Researcher: The target is a DUF1844 domain-containing protein from Rhodopirellula bahusiensis, and the sequence may be one domain of it.
Target sequence: MEQIEEMGSKITTAFASGKPNDAHGELHEIGHLIECLPELAKKADLSSEQQDTVSEATEALMNAFGELDNTLHGGEEVDVDIVFEKISTQLKTLQPML
The binder is an antibody Fv, a VH paired with a VL.
Starting VH and VL: VH: QVQLQESGPGLVKPSETLSLTCTVSGGSLTSSLWSWGWIRQPPGKGLEWIGSINYKGITYYNPSLKSRVTISVDTSKNQFSLKMNSMTAADTAVYYCAREIKLYILLIPGTYTLAIDYWGQGTLVTVSS VL: QSALTQPPSVSGAPGQRVAISCTGSSALTGNLFIVHWYQQLPRTAPKLLIYGNSQRASGVPDRFSGSQSGTSASLVITGLQPEDEADYFCQSYDNSLNTIVFGTGTKVTVL

In silico complex, binder last:
Amino acid sequence: MEQIEEMGSKITTAFASGKPNDAHGELHEIGHLIECLPELAKKADLSSEQQDTVSEATEALMNAFGELDNTLHGGEEVDVDIVFEKISTQLKTLQPML
Amino acid sequence: QVQLQESGPGLVKPSETLSLTCTVSGGSLTSSLWSWGWIRQPPGKGLEWIGSINYKGITYYNPSLKSRVTISVDTSKNQFSLKMNSMTAADTAVYYCAREIKLYILLIPGTYTLAIDYWGQGTLVTVSS
Amino acid sequence: QSALTQPPSVSGAPGQRVAISCTGSSALTGNLFIVHWYQQLPRTAPKLLIYGNSQRASGVPDRFSGSQSGTSASLVITGLQPEDEADYFCQSYDNSLNTIVFGTGTKVTVL
């Protein structure tokens, strides 16, 4: 969670300053960290319900970070306030489980 | 490169209304991550935030000044403006326009701070008869 | 009343370390206390120096650093240079009032 928080701060700052390309490396790196969460939940012996919650939150996070990454590659414009709120909501869901 | 430039009169008579405009160049006003603010500094003194406006016209004001301040935005001209009524000698200051950026705290939903990443050059406004 | 209090002045010789405190009222610091720092060289507009307590703005030398703990934040300048002589302001955002709050300001003098 600490690494995700640090990378998240760099991403929010890059977008808010109008320099979203500064966060390109962080967007890719954070995606790799998040993809690992379902296996970590399994190795931590979380319940089946808790593992489903982790998998659903992980998918939502990957989609939200993907929306941000798409804006860097000429993709669809998004309302970054909404995307950051989606990210925050999912990170709050994950925080007690990890 | 975003640049902000204040314009307006440098001299205002007591009891009259100050009117300043900030022109933004090198970028647009339109992002939900930005608000556009006015800050003043009496000579040799500290900084006082006056108020802010976002591109949708939503305003926030310093409570100590709110009764005599109006901030407006004109996105078609890439400008935002300050009007301050009932000027007195105590209002003599350098007035800055600024871009305020919203920095979300991702581990706390719905929570952000505001920082100022671009400042105008400042314009001195003297209140004198 | 919400306020951010700074010492009026600090001084140091070239090469030394100076620290500037920024202390917030309990109302401002109760839940979320994040501090930004601005450098104002003589007769110029302020410029962003540190944001988010500890992140340096683009082009700011790493001899400038920031931290926050409890009700206080600190700006530290190591290896003090003559060009660091300026006014320094902390700033925070009051989420309950939706207001920007500036500190009282600190003049740094290089001896």
């Amino acid at each position: 969670m600490e690494q995700i928080e640090e990378m998240g701060s760099k991403i929010t700052t890059a977008f808010a300053s109008g320099k979203p390309n500064d966060a390109h490396g962080e967007l890719h790196e954070i995606g790799h960290l998040i993809e690992c969460l379902p296996e970590l939940a399994k190795k931590a012996d979380l319940s089946s319900e808790q593992q489903d919650t982790v998998s659903e939150a992980t998918e939502a996070l990957m989609n939200a970070f993907g929306e941000l990454d798409n804006t860097l590659h000429g993709g669809e414009e998004v309302d970054v306030d909404i995307v950051f709120e989606k990210i925050s909501t999912q990170l709050k869901t994950l925080q007690p489980m990890l | 490169q975003v640049q902000l430039q204040e314009s307006g009169p440098g001299l205002v008579k007591p009891s009259e209304t100050l009117s300043l405009t900030c022109t933004v160049s090198g970028g647009s006003l339109t992002s939900s991550l930005w608000s556009w603010g006015w800050i003043r500094q009496p000579p040799g003194k500290g900084l006082e935030w006056i108020g802010s406006i976002n591109y949708k016209g939503i305003t926030y004001y310093n409570p100590s000044l709110k009764s005599r301040v109006t901030i407006s935005v004109d996105t078609s001209k890439n400008q935002f403006s300050l009007k301050m009524n009932s000027m007195t000698a105590a209002d003599t200051a350098v007035y800055y326009c600024a871009r305020e950026i919203k920095l979300y705290i991702l581990l706390i939903p719905g929570t952000y701070t505001l920082a100022i990443d671009y400042w105008g050059q400042g314009t001195l406004v003297t209140v004198s008869s | 009343q919400s306020a951010l209090t700074q010492p009026p002045s600090v001084s140091g010789a070239p090469g030394q370390r100076v620290a500037i405190s920024c202390t917030g009222s309990s109302a401002l610091t109760g839940n979320l206390f994040i501090v930004h720092w601005y450098q104002q060289l003589p007769r110029t507009a302020p410029k962003l120096l540190i944001y988010g307590n500890s992140q340096r703005a683009s082009g700011v030398p790493d001899r400038f650093s920031g931290s926050q703990s409890g009700t206080s934040a600190s700006l530290v300048i190591t290896g003090l240079q003559p060009e660091d002589e300026a006014d320094y302001f902390c700033q925070s955002y009051d989420n309950s009032l939706n207001t920007i709050v500036f500190g009282t300001g600190t003049k740094v003098t290089v001896l």
Where on the target does it sit?

Modeller: Mostly on helices. The target offers a greasy strip, including F15, A16, V80, F84, I87 and L91, beside acidic residues D79, D81 and E85. VH does most of the touching; from VL, only Y51 makes a steady contact, packing on target T13. Residues are numbered straight along each chain, not by an antibody scheme. Structures and outcomes alike are computed, and no experiment has tested them.

Researcher: The first step is the substitution S32D in VH. S32 sits in CDR-H1 and hydrogen-bonds to target D79 and D81. Is the variant affinity-enhancing, affinity-reducing or neutral?

Modeller: Affinity-reducing, by prediction, so the working design keeps S32. The model finds no trustworthy placement for D32. A likely reason is charge: aspartate brings a negative group to a spot already facing two acidic residues, where serine is neutral.

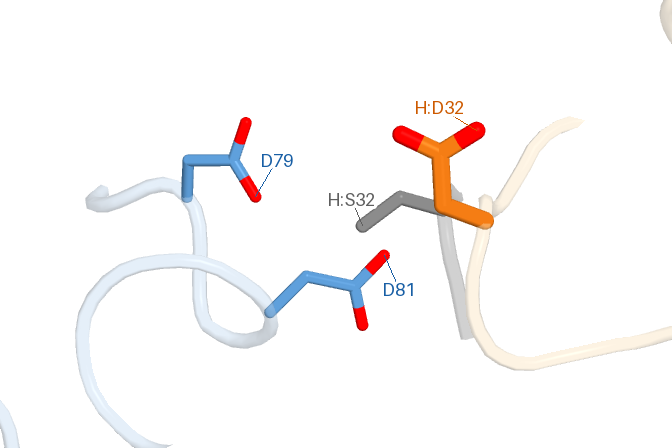
VH S32D beside target D79 and D81, with the old side chain in gray, the new one in orange and the target's residues in blue. Here and below, any dashes link polar atoms that lie close in one sampled model; some don't hold up in repeat predictions, and the text doesn't count them.

Researcher: The next step changes three CDR-H3 residues of VH together: K102H, L106F and L107W. K102 forms a salt bridge with target D81. L106 packs on G8, T12, F84 and I87, and its backbone hydrogen-bonds to S88. L107 packs on E5 and L91. What happens to binding?

Modeller: It likely goes down, and by a large margin, so all three substitutions are dropped. None of the new side chains settles into a reliable position. Histidine usually carries less positive charge than lysine, so a weaker pairing with D81 may contribute, but the step cannot say which change does the damage.

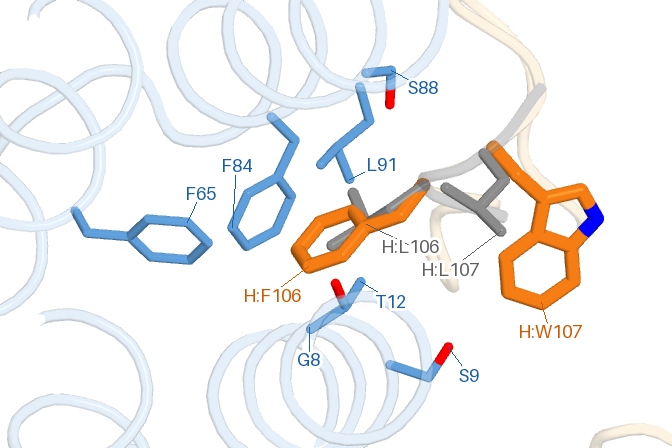
VH L106F and L107W near target G8, T12, F84, S88 and L91.

Researcher: Now S31Y in CDR-H1 of VH, together with S54N in CDR-L2 and S96N in CDR-L3 of VL. None of the three serines has a steady contact with the target. With these substitutions, would the binder hold the target more firmly?

Modeller: Yes, much more firmly, according to the prediction. All three substitutions carry forward into the working design. VH Y31 now packs on target F15 and hydrogen-bonds to that residue's backbone, while VL N54 and N96 still touch nothing steadily. Around them, VH S32 gains a hydrogen bond to the backbone of D81, L33 packs on D81, and Y104 hydrogen-bonds to E85; R99 loses its hydrogen bond to the backbone of S17. The tyrosine's aromatic ring and polar hydroxyl plausibly suit this spot, but three changes arrive together, so the credit is not yet assigned.

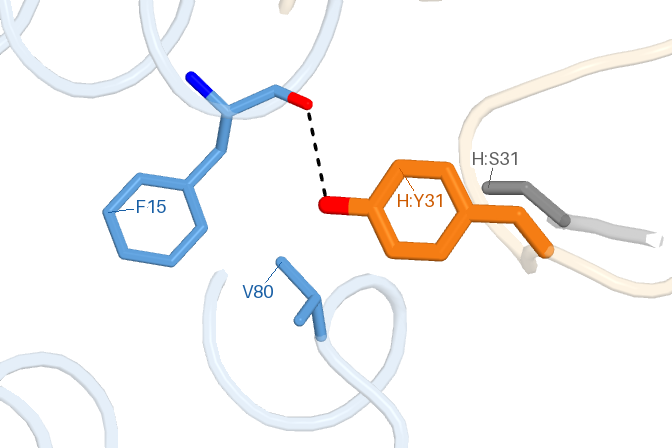
VH S31Y beside target F15 and V80.

Researcher: The next substitution is I108L in VH. I108 is in CDR-H3 and only grazes target S88. Would binding suffer?

Modeller: No, it is expected to hold steady. The working design keeps I108. L108 grazes S88 just as lightly, and although VH L103 loses its packing on target T13, the overall prediction hardly moves. Isoleucine and leucine are similar in size and greasiness, which probably explains why the swap matters little at this edge.

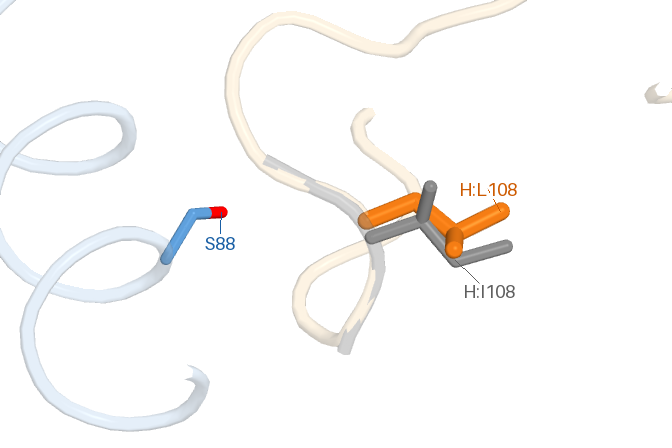
VH I108L near target S88.

Researcher: Then Y31G in VH, which takes away the tyrosine that packs on target F15 and hydrogen-bonds to its backbone. VL N54 and N96 stay. How would you classify it?

Modeller: Affinity-reducing, and strongly so in the prediction; Y31 stays. G31 has no steady contact with the target. Nearby, VH S32 trades its hydrogen bonds to D79 and the backbone of D81 for one to the side chain of D81, and L33 no longer packs on D81. Glycine has no side chain to replace the ring or the hydroxyl. Because only this residue changes, the step also indicates that Y31 matters in its own right, whatever the two VL asparagines add.

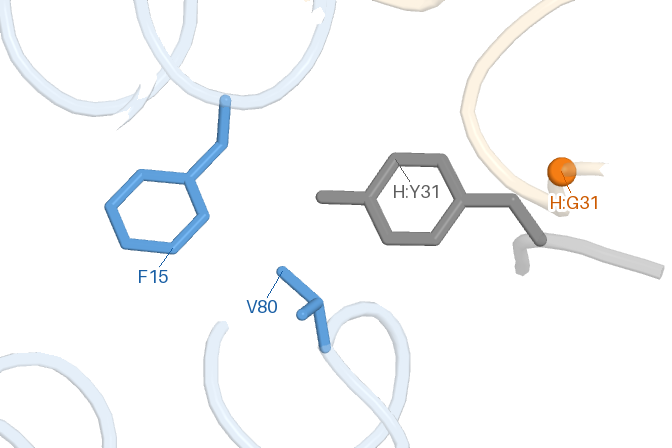
VH Y31G beside target F15 and V80.

Researcher: Next is Y55K in CDR-H2 of VH. Y55 packs on target D79 and hydrogen-bonds to it. What happens to binding?

Modeller: It likely stays put, so Y55 remains in the working design. K55 forms a salt bridge with D79 in place of the tyrosine's packing and hydrogen bond. The inference is a fair trade: a positive charge suits an acidic partner, but what it brings is roughly offset by what the tyrosine gave.

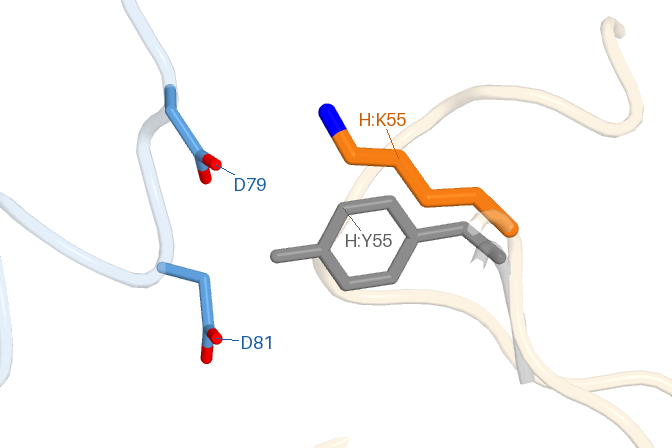
VH Y55K near target D79 and D81.

Researcher: Another triple in CDR-H3 of VH: L103P, Y104E and I105S. L103 packs on target T13. Y104 packs on D81, F84 and E85 and hydrogen-bonds to D81 and E85. I105 just brushes S88. Does the binder hold on more firmly with these?

Modeller: No, far less firmly, the model predicts, and none of the three is kept. No new side chain gets a dependable placement. Glutamate would put a negative charge where tyrosine meets acidic D81 and E85, so repulsion is a reasonable suspect. Still, the three effects cannot be separated here.

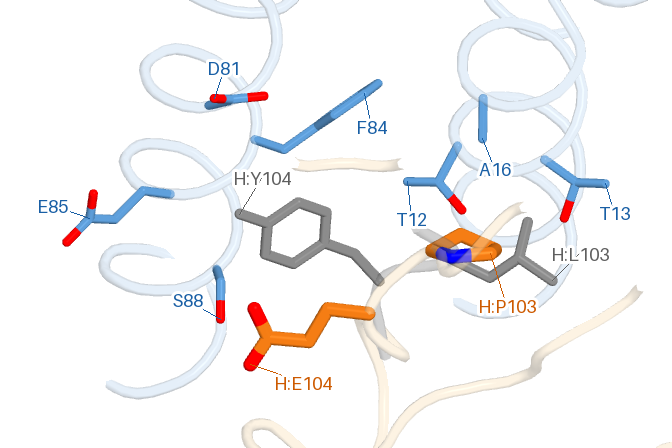
VH L103P and Y104E near target T13, D81, F84 and E85.

Researcher: The next step is T111P, also in CDR-H3 of VH. T111 has no steady contact with the target. Would binding suffer if it became proline?

Modeller: No, binding is predicted to improve plainly, and P111 joins the working design. P111 does not touch the target either. The shifts are elsewhere in VH: L106 now packs on L91, and the backbone of L107 hydrogen-bonds to Q95. Against that, L103 loses T13, Y104 loses its hydrogen bond to E85, and L106 loses F84. These mixed changes don't clearly explain the gain; proline is more rigid than threonine, so a steadier loop is possible but unproven.

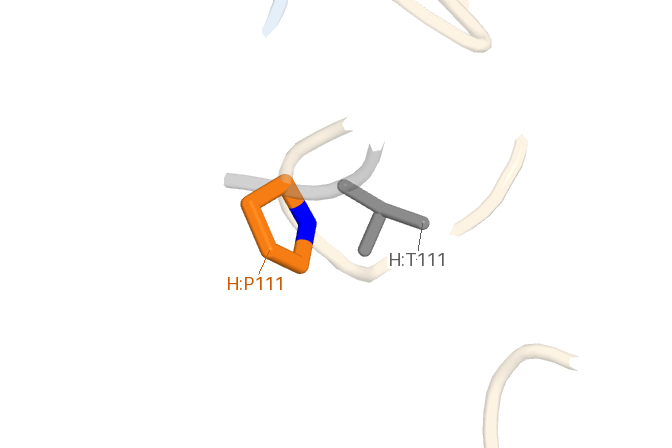
VH T111P, with no target residue close enough to be drawn.

Researcher: Now I101L in CDR-H3 of VH. I101 packs on target A16. Enhancing, reducing or neutral?

Modeller: Affinity-reducing, by prediction, so I101 stays. L101 still packs on A16, and the listed contacts give no reason for the loss. The two side chains are equally greasy but differently branched, so shape may matter here.

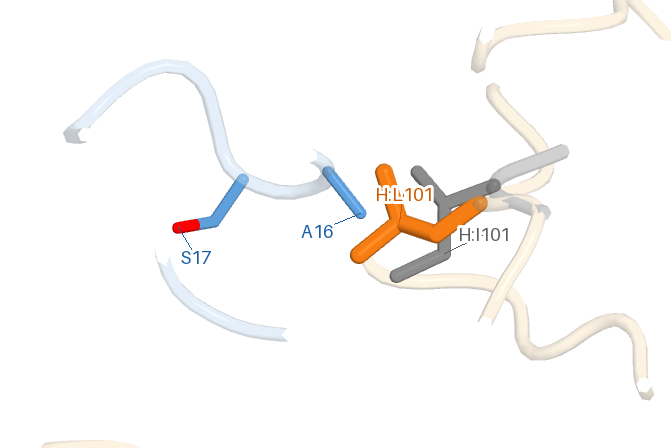
VH I101L beside target A16 and S17.

Researcher: The same I101L returns with two companions, I105V in CDR-H3 of VH and A57P in CDR-L2 of VL. I101 packs on target A16; in the working design, neither I105 nor VL A57 has a steady contact. What happens to binding?

Modeller: It likely goes down, and the working design is unchanged. L101 keeps its packing on A16, while V105 and VL P57 still lack steady contacts. VH S32 gains packing on D81, and Y104 gains packing on T12, yet neither rescues the prediction. I101L is already unfavorable alone, which may account for the result; what the other two contribute remains unknown.

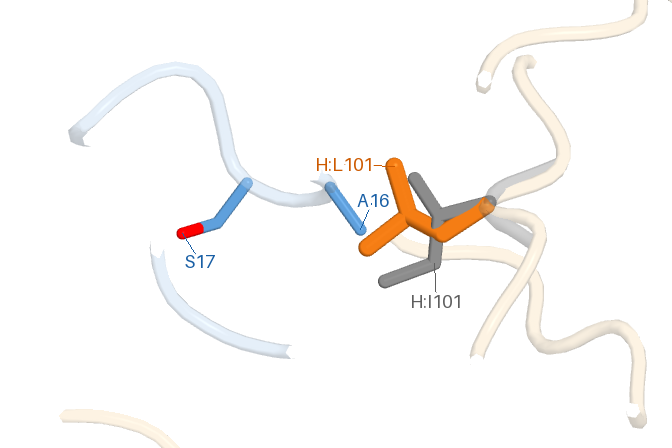
VH I101L, from the step that also includes VH I105V and VL A57P, beside target A16 and S17.

Researcher: Turning to VL, the next substitution is T99V in CDR-L3. T99 makes no steady contact with the target. Would the binder hold on more firmly?

Modeller: No, about as firmly as before, on this prediction, so T99 remains. V99 doesn't reach the target either. VH S32 picks up packing on D81, without a visible benefit. Distance from the target probably makes the loss of a polar group unimportant.

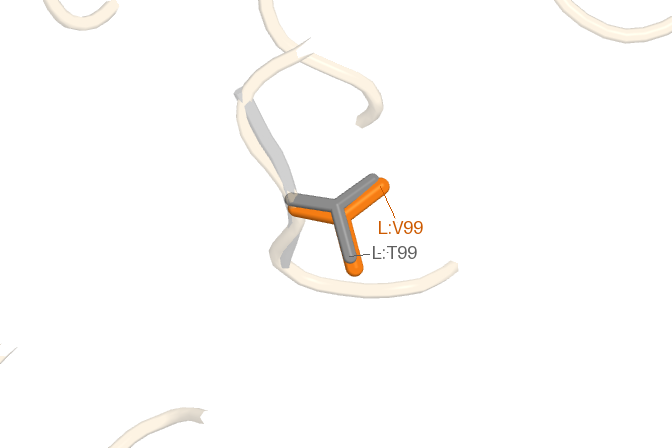
VL T99V, with no target residue close enough to be drawn.

Researcher: Back in CDR-H3 of VH, L107F. L107 packs on target M1, E5 and L91, and its backbone hydrogen-bonds to Q95. Would binding suffer?

Modeller: No, the model expects it to hold steady, and L107 stays. F107 packs on M1, I4, E5 and L91, but the backbone hydrogen bond to Q95 is gone. Both side chains are greasy, and the extra packing on I4 may offset that loss.

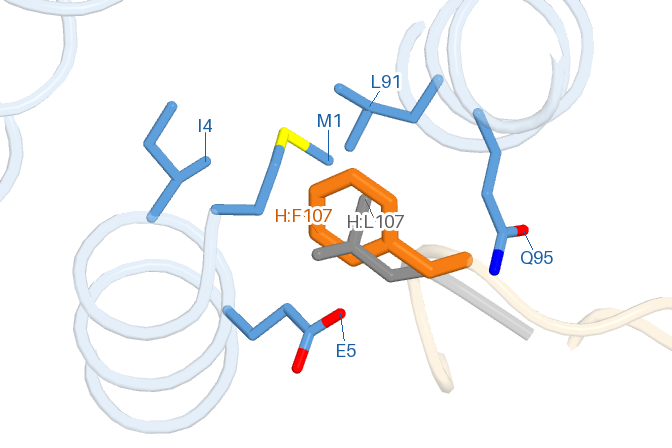
VH L107F near target M1, I4, E5, L91 and Q95.

Researcher: Next, Y51F in VL. Y51 is a framework residue that packs on target T13. How does this one classify?

Modeller: Neutral, as predicted, so Y51 is retained. F51 packs on T13 as well. VL Q55 gains a hydrogen bond to S9, while VH L106 loses its packing on L91. The aromatic ring is kept, and the lost hydroxyl had no hydrogen bond to the target, which fits the small effect.

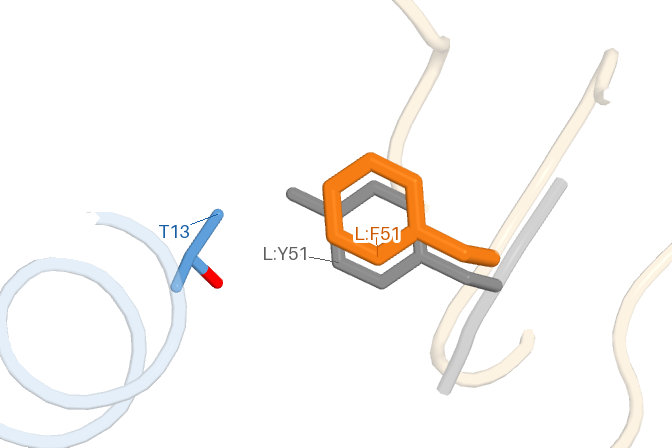
VL Y51F beside target T13.

Researcher: Position 31 of VH again, this time Y31N. Y31 now packs on target F15 and V80 and hydrogen-bonds to the backbone of F15. What happens to binding?

Modeller: It likely goes down, by a large margin, and Y31 stays. N31 scarcely meets F15. In addition, VH L106 loses its packing on L91, and the backbone of L107 loses its hydrogen bond to Q95. Asparagine is polar but small and has no ring, so polarity alone doesn't seem to be enough here.

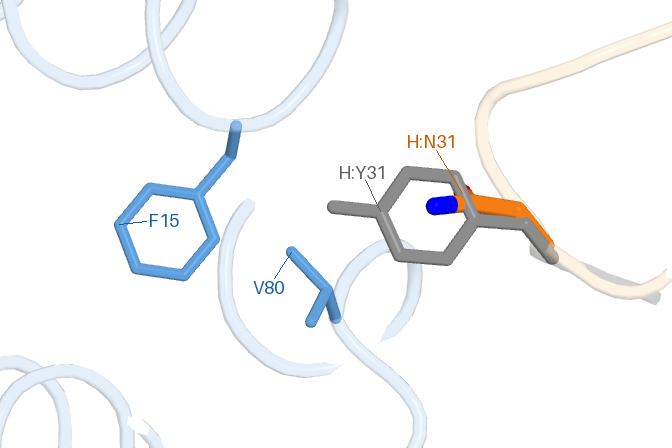
VH Y31N beside target F15 and V80.

Researcher: And L106M in CDR-H3 of VH? L106 packs on target G8, T12, I87, S88 and L91. Does methionine give a firmer hold?

Modeller: No, the predicted hold is about as firm as before, so L106 remains. M106 packs on G8, F84, I87 and L91, gaining F84 but giving up T12 and S88. Both side chains are greasy and of similar size, which likely makes them interchangeable.

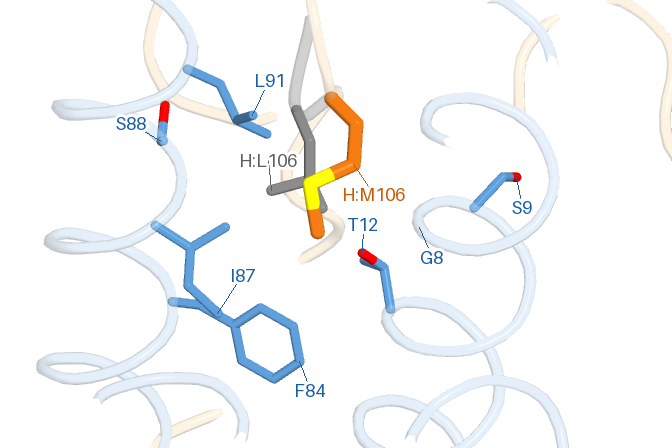
VH L106M near target G8, T12, F84, I87, S88 and L91.

Researcher: So which design comes out on top?

Modeller: The starting binder with S31Y and T111P in VH and S54N and S96N in VL. It is predicted to be far better than the start, though confidence in its modelled interface is only moderate.
Final VH and VL: VH: QVQLQESGPGLVKPSETLSLTCTVSGGSLTYSLWSWGWIRQPPGKGLEWIGSINYKGITYYNPSLKSRVTISVDTSKNQFSLKMNSMTAADTAVYYCAREIKLYILLIPGPYTLAIDYWGQGTLVTVSS VL: QSALTQPPSVSGAPGQRVAISCTGSSALTGNLFIVHWYQQLPRTAPKLLIYGNNQRASGVPDRFSGSQSGTSASLVITGLQPEDEADYFCQSYDNNLNTIVFGTGTKVTVL

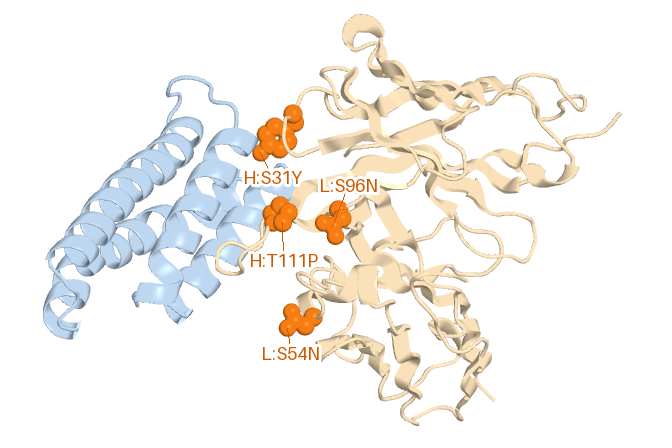
The whole final complex, with the target in pale blue, the binder in pale orange and the side chains that differ from the start as orange spheres.

Researcher: What does this target want from a binder, then?

Modeller: The predictions favor a large aromatic at VH 31, where tyrosine reaches F15 and V80; glycine and asparagine both fall far short. Next to it, VH 32 wants a small, neutral, polar residue such as serine, and aspartate is best avoided. L33 and W34 also contribute contacts, but no step tests them.

In CDR-H3, VH 101 favors isoleucine over leucine. Positions 106 and 107 want greasy side chains: methionine serves at 106 and phenylalanine at 107 about as well as leucine. L106F and L107W fail only alongside K102H, so neither is ruled out alone.

The acidic patch suits positive or neutral polar groups. K102 pairs with D81, K56 pairs with D79, and Y104 meets D81 and E85. At VH 55, tyrosine and lysine do equally well. Added negative charge looks risky: S32D shows it directly, while Y104E is only suspect, since it came with two other changes.

Proline at VH 111 helps without touching the target, so loop residues behind the interface deserve attention too. VH 108, VL 51 and VL 99 tolerate the similar side chains tried. What VL N54 and N96 add is unresolved.